Side-chain substitutions in a minibinder against FliT

The target was the flagellar protein FliT from Nitrincola.

Target sequence: MKNLMQLTHELGQLTSAAVKCCEDEDWQSLELYQEQRAVVLQALKEQLEQAPLVERDTAEAFREVIEATRLADQRIEAEVRAKRQQLMEEHSELQKTDKARRAYTRFD

Starting minibinder sequence: MTQEEIEEALEEFEEEGGNPVTIAFVLEQLIRMYLKELLEAEEEEREPILEEILTLAAEIQKQLGPRYSPERIKEIYEEVKEESQ

Modelled complex:
Amino acid sequence: MKNLMQLTHELGQLTSAAVKCCEDEDWQSLELYQEQRAVVLQALKEQLEQAPLVERDTAEAFREVIEATRLADQRIEAEVRAKRQQLMEEHSELQKTDKARRAYTRFD
Amino acid sequence: MTQEEIEEALEEFEEEGGNPVTIAFVLEQLIRMYLKELLEAEEEEREPILEEILTLAAEIQKQLGPRYSPERIKEIYEEVKEESQ
């Protein structure tokens, strides 16, 4: 059975991998790592239901990883949103250009 | 990979990215620990502990938005008080 610190370490590793996927624009791998992070997060939840945090040193180490995970999630979300917006604008510009070309052709 | 495949993958990521309910539960366990510390704290120690609790509560609010009841922290505090009797 994995303990809290093992699960916390795994979360950190998967989060680092997810950030790298954003940097590499490897969106399919990003999705895979997010699925794995969900599994680890569920295991963390189950572990904390069985053995609540009682020791401050353990809680502080855990908090550091969770805080790093939160910050990485904010970065990942921002990069995903920016990329989606970029793709939407490129699609819209292609449609506007195509509409203008067709309208021009019709008036000819 | 086509632009439409990229857009679909990014949309799926946002639907599956993060796990706000589970992250909120994890953050509540930290709040529970800090509330136990608050019950035992000396007067001079209380404000820093309270600040930590409020910070964590604000983060849960960011994760869950309107789904997170402000009364949840009060419920946790009453549970912690009962457990410490």

All structures and binding effects here were computed, and experiments would be needed to confirm them.

In trial 1, predicted binding deteriorated after A9M/F25P/E59Q. In the starting binder, A9 had grazed target W27, F25 had rested against target K45 and E49, and E59 had formed a salt bridge with target R70. The variant could not be placed reliably on FliT. Proline may have disrupted the binder's second helix, but the three effects could not be separated.

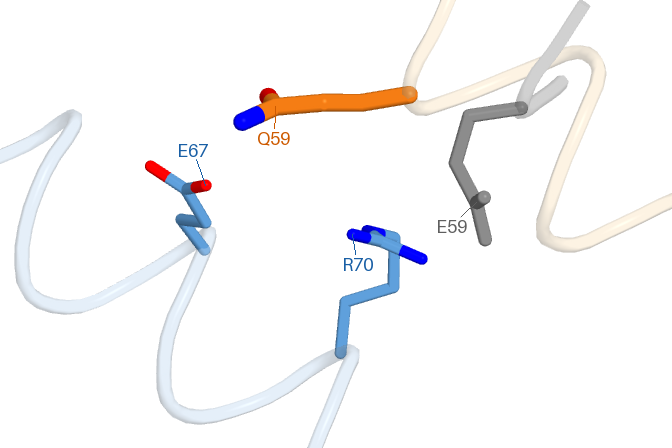
E59Q is shown near target E67 and R70, with the old side chain gray, the new one orange and target residues blue, as in all the close-ups. Throughout, dashed lines are the polar contacts of just the one model drawn; the discussion ignores those that don't recur across predictions.

Trial 2 tested I6L, and the bottom line was poorer predicted binding. Binder I6, in the first helix, had leaned on target L87, whereas the leucine variant had no dependable bound structure. The contacts did not explain why such a conservative change mattered, and the starting design stayed.

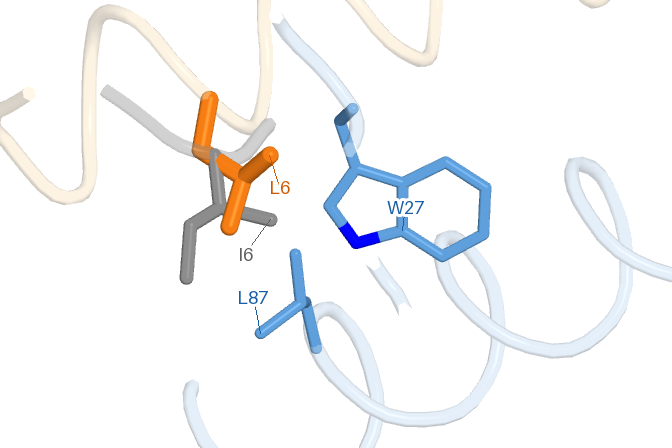
I6L is shown with target W27 and L87.

In trial 3, the computed effect of E59M was better target engagement than the starting design had. This position in the binder's third helix gave up its salt bridge with target R70, and methionine lay against both E67 and R70. Those charged residues have hydrocarbon stems that can support a nonpolar neighbor, and removing an acid near E67 may also have helped. E59M was carried forward.

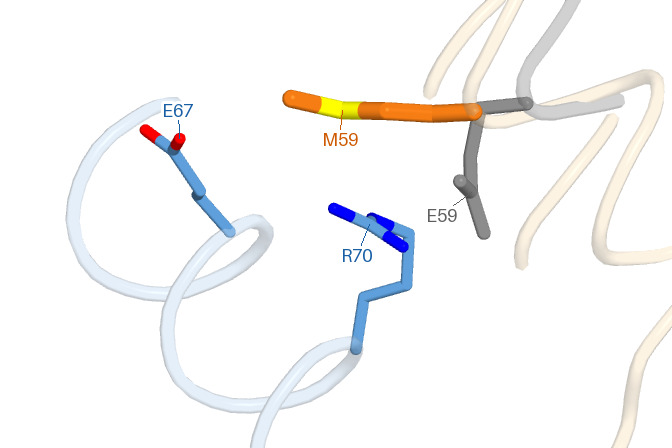
E59M is shown beside target E67 and R70.

Per the model, A9I in trial 4 probably boosted affinity by a large margin. Alanine in the binder's first helix had touched target W27 and Q28, while isoleucine reached L30, E31 and V80. The helix's other contacts rearranged too: binder I6 traded target W27 for R84, and binder E7 gained a salt bridge with R84. The larger hydrophobic side chain likely filled space that alanine had left and seated the helix better. This became the best design so far.

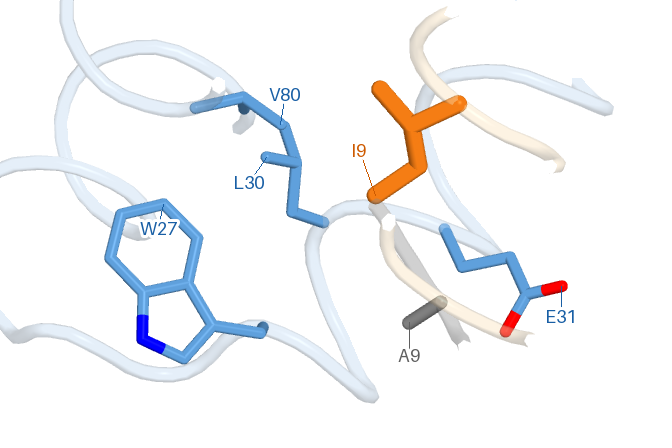
A9I is shown with target W27, L30, E31 and V80, the old binder laid onto the new pose.

In trial 5, modelled binding weakened after Q29W. Glutamine in the binder's second helix had rested on target L48. Tryptophan kept that contact, hydrogen-bonded to the L48 backbone and reached the target loop at P52 and V54. However, binder L30 lost target L53, and binder M33 lost L53 and V54. The bulky ring seemed to gain its contacts at its neighbors' expense, and Q29 was retained.

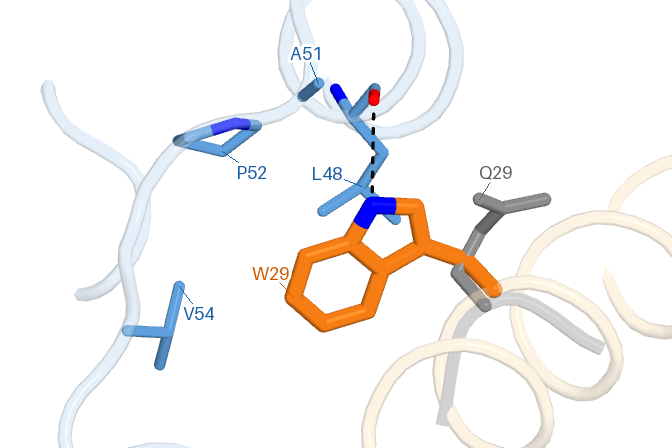
Q29W is shown with target L48, A51, P52 and V54.

For M1K in trial 6, the prediction came down to poorer binding. The binder's N-terminal methionine had lain against target W27, while lysine sat by Q28. Binder I6 and L10 picked up W27, but I6 lost target R84 and the E7 salt bridge to R84 disappeared. Methionine against the aromatic ring may have helped hold the first helix in place, and it stayed.

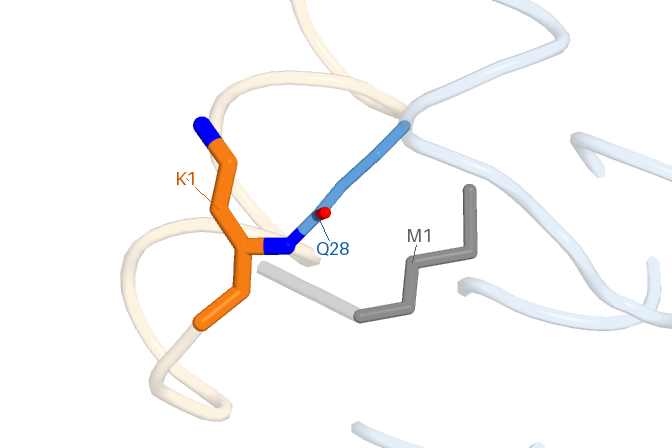
M1K is shown near target Q28, the old binder laid onto the new pose.

In trial 7, I9P left predicted target engagement far below that of the best design so far. Where isoleucine had fitted against target L30, E31 and V80, proline only brushed E31. Binder I6 and E7 lost their hold on target R84, although binder L10 gained a backbone hydrogen bond to it. Proline offers little reach and lacks the amide hydrogen a helix needs, so both packing and helix shape likely suffered. It was dropped.

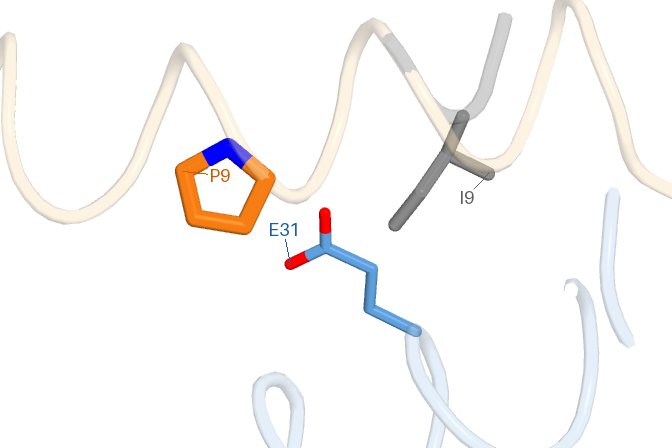
I9P is shown near target E31, the old binder laid onto the new pose.

According to the model, I9Y in trial 8 probably lowered affinity sharply. Tyrosine made only glancing contact with target W27, Q28 and E31, giving up isoleucine's contacts with L30 and V80. Binder M1 also left target W27, and binder I6 left R84. The ring was presumably too large or too flat for the space isoleucine occupied, so I9 remained.

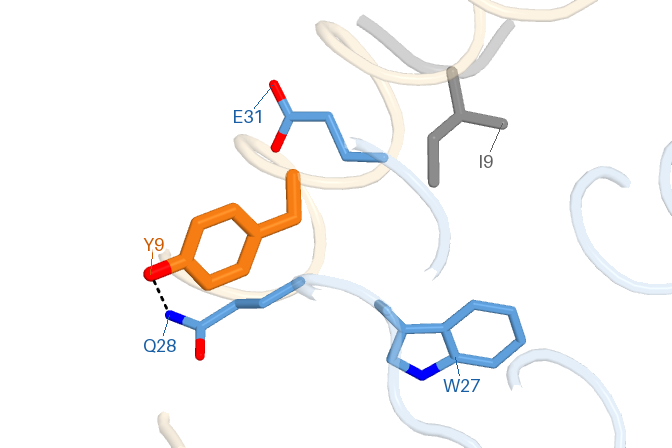
I9Y is shown with target W27, Q28 and E31, the old binder laid onto the new pose.

In trial 9, computed binding deteriorated after L30V. Leucine in the binder's second helix had nestled among target L53, A59, F62 and R63, but valine reached only F62. Binder L56 gained contact with target R63, evidently without making up the difference. Valine was probably too short to fill this largely hydrophobic site, and leucine was kept.

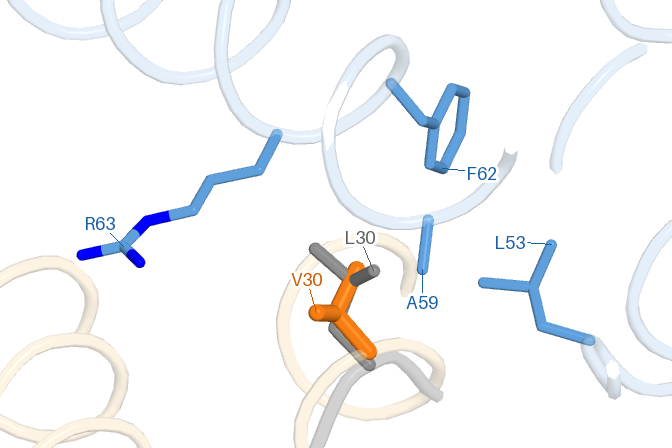
L30V is shown among target L53, A59, F62 and R63.

Trial 10 combined I9S/F13L/L30V, and the upshot was essentially unchanged predicted binding. Binder S9 touched target W27 and hydrogen-bonded to E31, while binder V30 met L53 and F62. Binder F13 had faced target D73, I76 and E77, whereas L13 met W27, L30, E31, Q34 and V80. Leucine thus covered the patch isoleucine had vacated, which may explain why a small polar residue was tolerated at position 9. Something apparently offset L30V as well, though its source was not isolated. None of the three was carried forward.

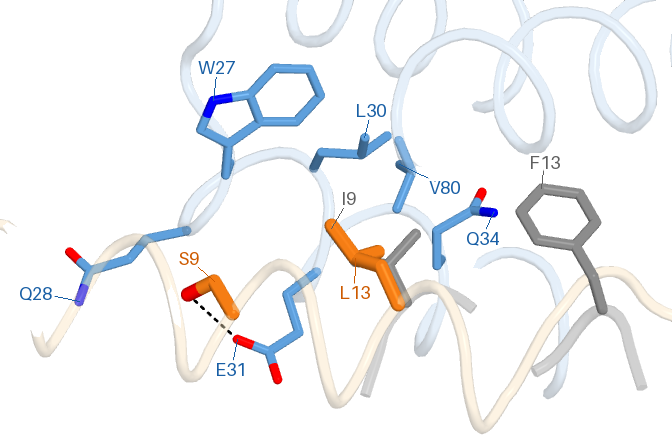
F13L and I9S are shown with target W27, Q28, L30, E31, Q34 and V80, the old binder laid onto the new pose.

In trial 11, the modelled effect of E7W/F13N/M59K was a steep drop in target engagement. No trustworthy complex emerged, so the new contacts were unknown. The substitutions removed the acid that had paired with target R84, the ring that had covered target I76 and its neighbors, and the methionine beside target R70, where lysine could be repelled. Any of these might have contributed, and the set was discarded.

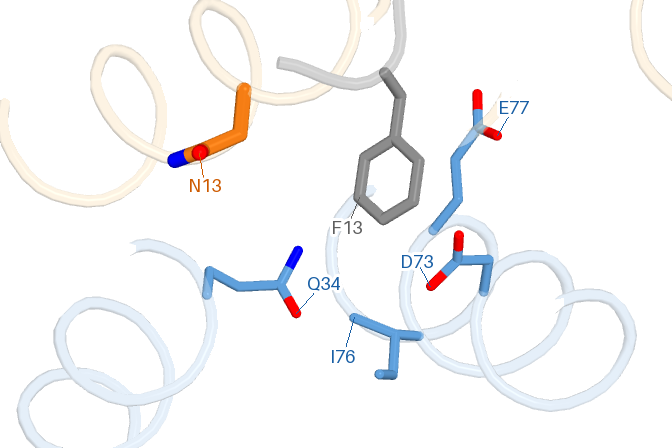
F13N is shown with target Q34, D73, I76 and E77, the variant laid onto the earlier design's pose.

By the model's estimate, L30I in trial 12 probably did not alter affinity. Isoleucine kept leucine's contacts with target F62 and R63 but lost L53 and A59, while binder L56 gained R63. Since valine alone had fared worse, retaining leucine's volume seemed to matter more than matching its exact shape. L30 stayed in place.

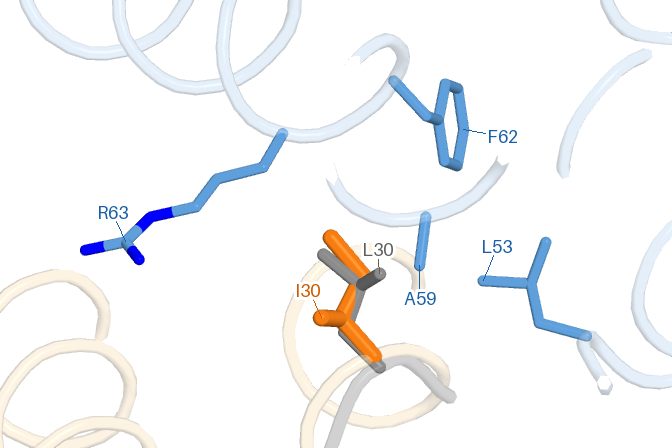
L30I is shown among target L53, A59, F62 and R63.

In trial 13, predicted binding improved greatly after F13Y/N19F/V26M. Binder Y13 kept phenylalanine's contacts with target D73, I76 and E77 and added hydrogen bonds to Q34 and D73, as its hydroxyl would allow. In the binder's second helix, N19 had touched target A38 and L41, and F19 extended this to Q34, R37 and D73. Binder V26 had met target L48, F62 and I66, while the longer, flexible M26 traded L48 for L41, L44 and K45. Binder I23 also moved from target L41 to D73. Fuller packing and new hydrogen bonds were plausible causes, though this trial could not divide the credit. All three substitutions were carried forward.

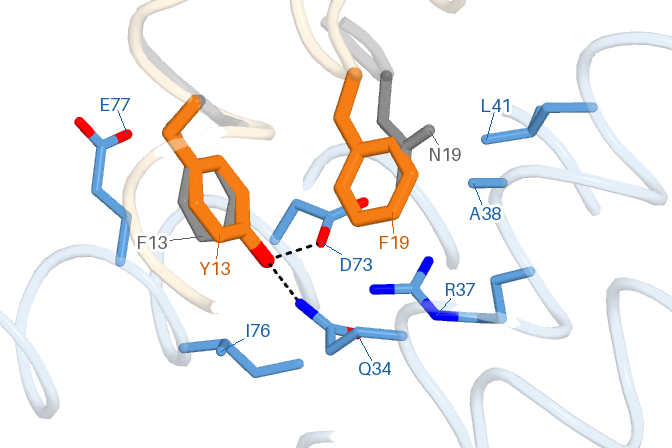
F13Y and N19F are shown with target Q34, R37, A38, L41, D73, I76 and E77.

Trial 14 was the reversion F19N, and the bottom line was weaker computed binding. Of the target residues the ring had covered, asparagine retained only L41, and binder I23 lost target D73. This isolated a contribution from F19, likely through burying a broad surface, but left the individual roles of binder Y13 and M26 open. F19 was kept.

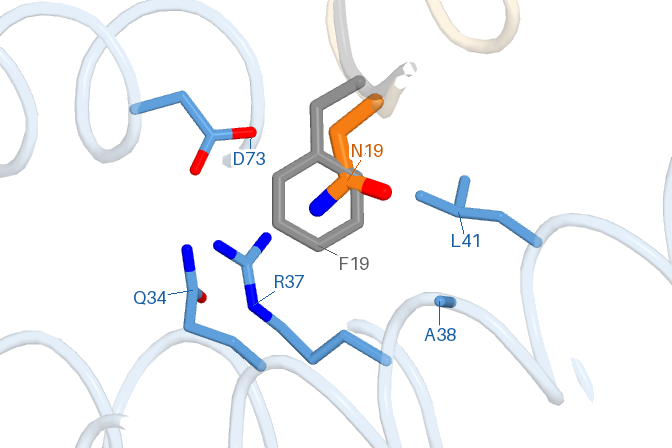
F19N is shown with target Q34, R37, A38, L41 and D73.

In trial 15, T2S left predicted target engagement comparable to that of the best design so far. Threonine near the binder's N-terminus had made no consistent contact, and serine only skimmed target L87. Binder E5 gained target Q28, and binder I6 gained W27 and V80, with no evident net benefit. The result suited an exchange of similar polar residues at the edge of the interface, and T2 stayed.

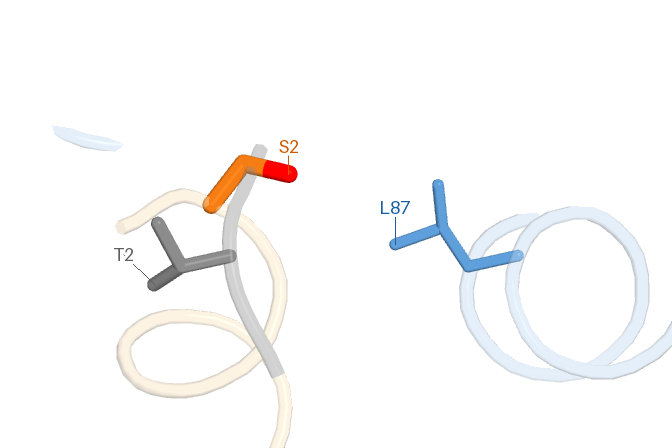
T2S is shown near target L87.

Per the model, M59Y in trial 16 probably left affinity about where it was. Tyrosine lay against target E67 and R70, as methionine had. Elsewhere, binder Y34 gained a hydrogen bond to target R63 and binder M33 lost target V54. Either uncharged side chain appeared able to cover the same surface, and M59 was retained.

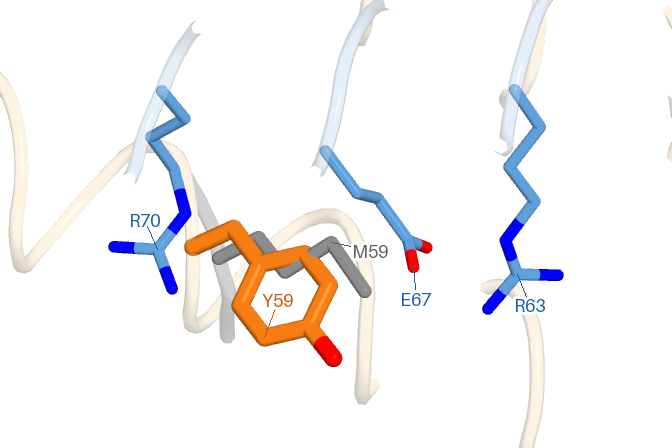
M59Y is shown with target R63, E67 and R70.

In trial 17, modelled binding deteriorated badly after I6L/L10Y/P70A. Binder I6 had rested on target R84 and L87, but leucine scarcely reached L87. Binder L10 had fitted against target V80, R81 and R84, whereas Y10 made only a backbone hydrogen bond to R84. Binder position 70, in a loop, had no steady contact before or after. The binder shifted on the target, losing the M1 contact with target W27 and the E7 salt bridge with target R84. Disturbed packing along the first helix was a likely cause, though no single substitution could be blamed, and the set was rejected.

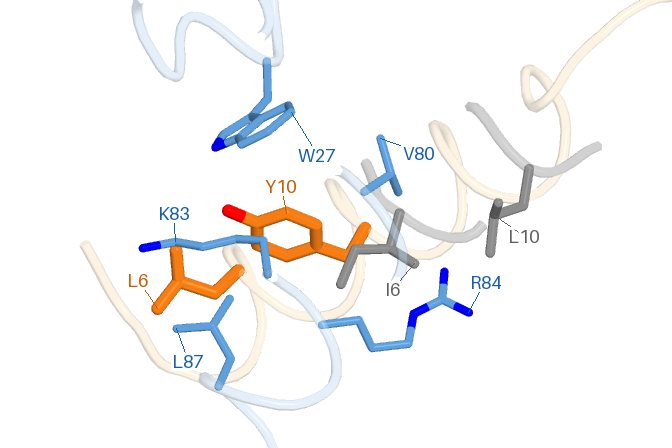
L10Y and I6L are shown with target W27, V80, K83, R84 and L87, the old binder laid onto the new pose.

The best design overall came from trial 13 and carried A9I/F13Y/N19F/V26M/E59M. Its interface was modelled with confidence, and it was predicted to bind far better than the starting design.

Final minibinder sequence: MTQEEIEEILEEYEEEGGFPVTIAFMLEQLIRMYLKELLEAEEEEREPILEEILTLAAMIQKQLGPRYSPERIKEIYEEVKEESQ

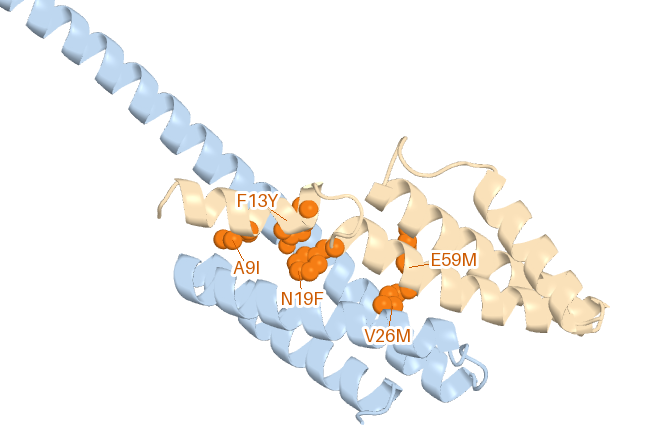
The final complex is shown with the target pale blue, the binder pale orange and the side chains that differ from the start as orange spheres.

For FliT, the predictions favored well-fitted hydrophobic side chains, including against the stems of charged target residues. The clearest single gains came from binder I9 against target L30, E31 and V80, binder F19 across target Q34, R37, A38, L41 and D73, and binder M59 against target E67 and R70, where tyrosine served equally well. Binder position 30 preferred leucine or isoleucine beside target F62 and R63. Binder Y13, hydrogen-bonding to target Q34 and D73, and binder M26, reaching target L41, L44 and F62, were favored as part of a group. The best model also kept binder M1 on target W27 and binder I6 and L10 near target R84, with salt bridges from binder E7, E14, E37 and E52 to target R84, R81, R56 and R63, respectively.

As single changes, the predictions argued against lysine at binder position 1, leucine at 6, proline or tyrosine at 9, asparagine at 19, tryptophan at 29 and valine at 30. They favored added bulk where it filled open space, but not where it cost neighboring residues their hold on the target.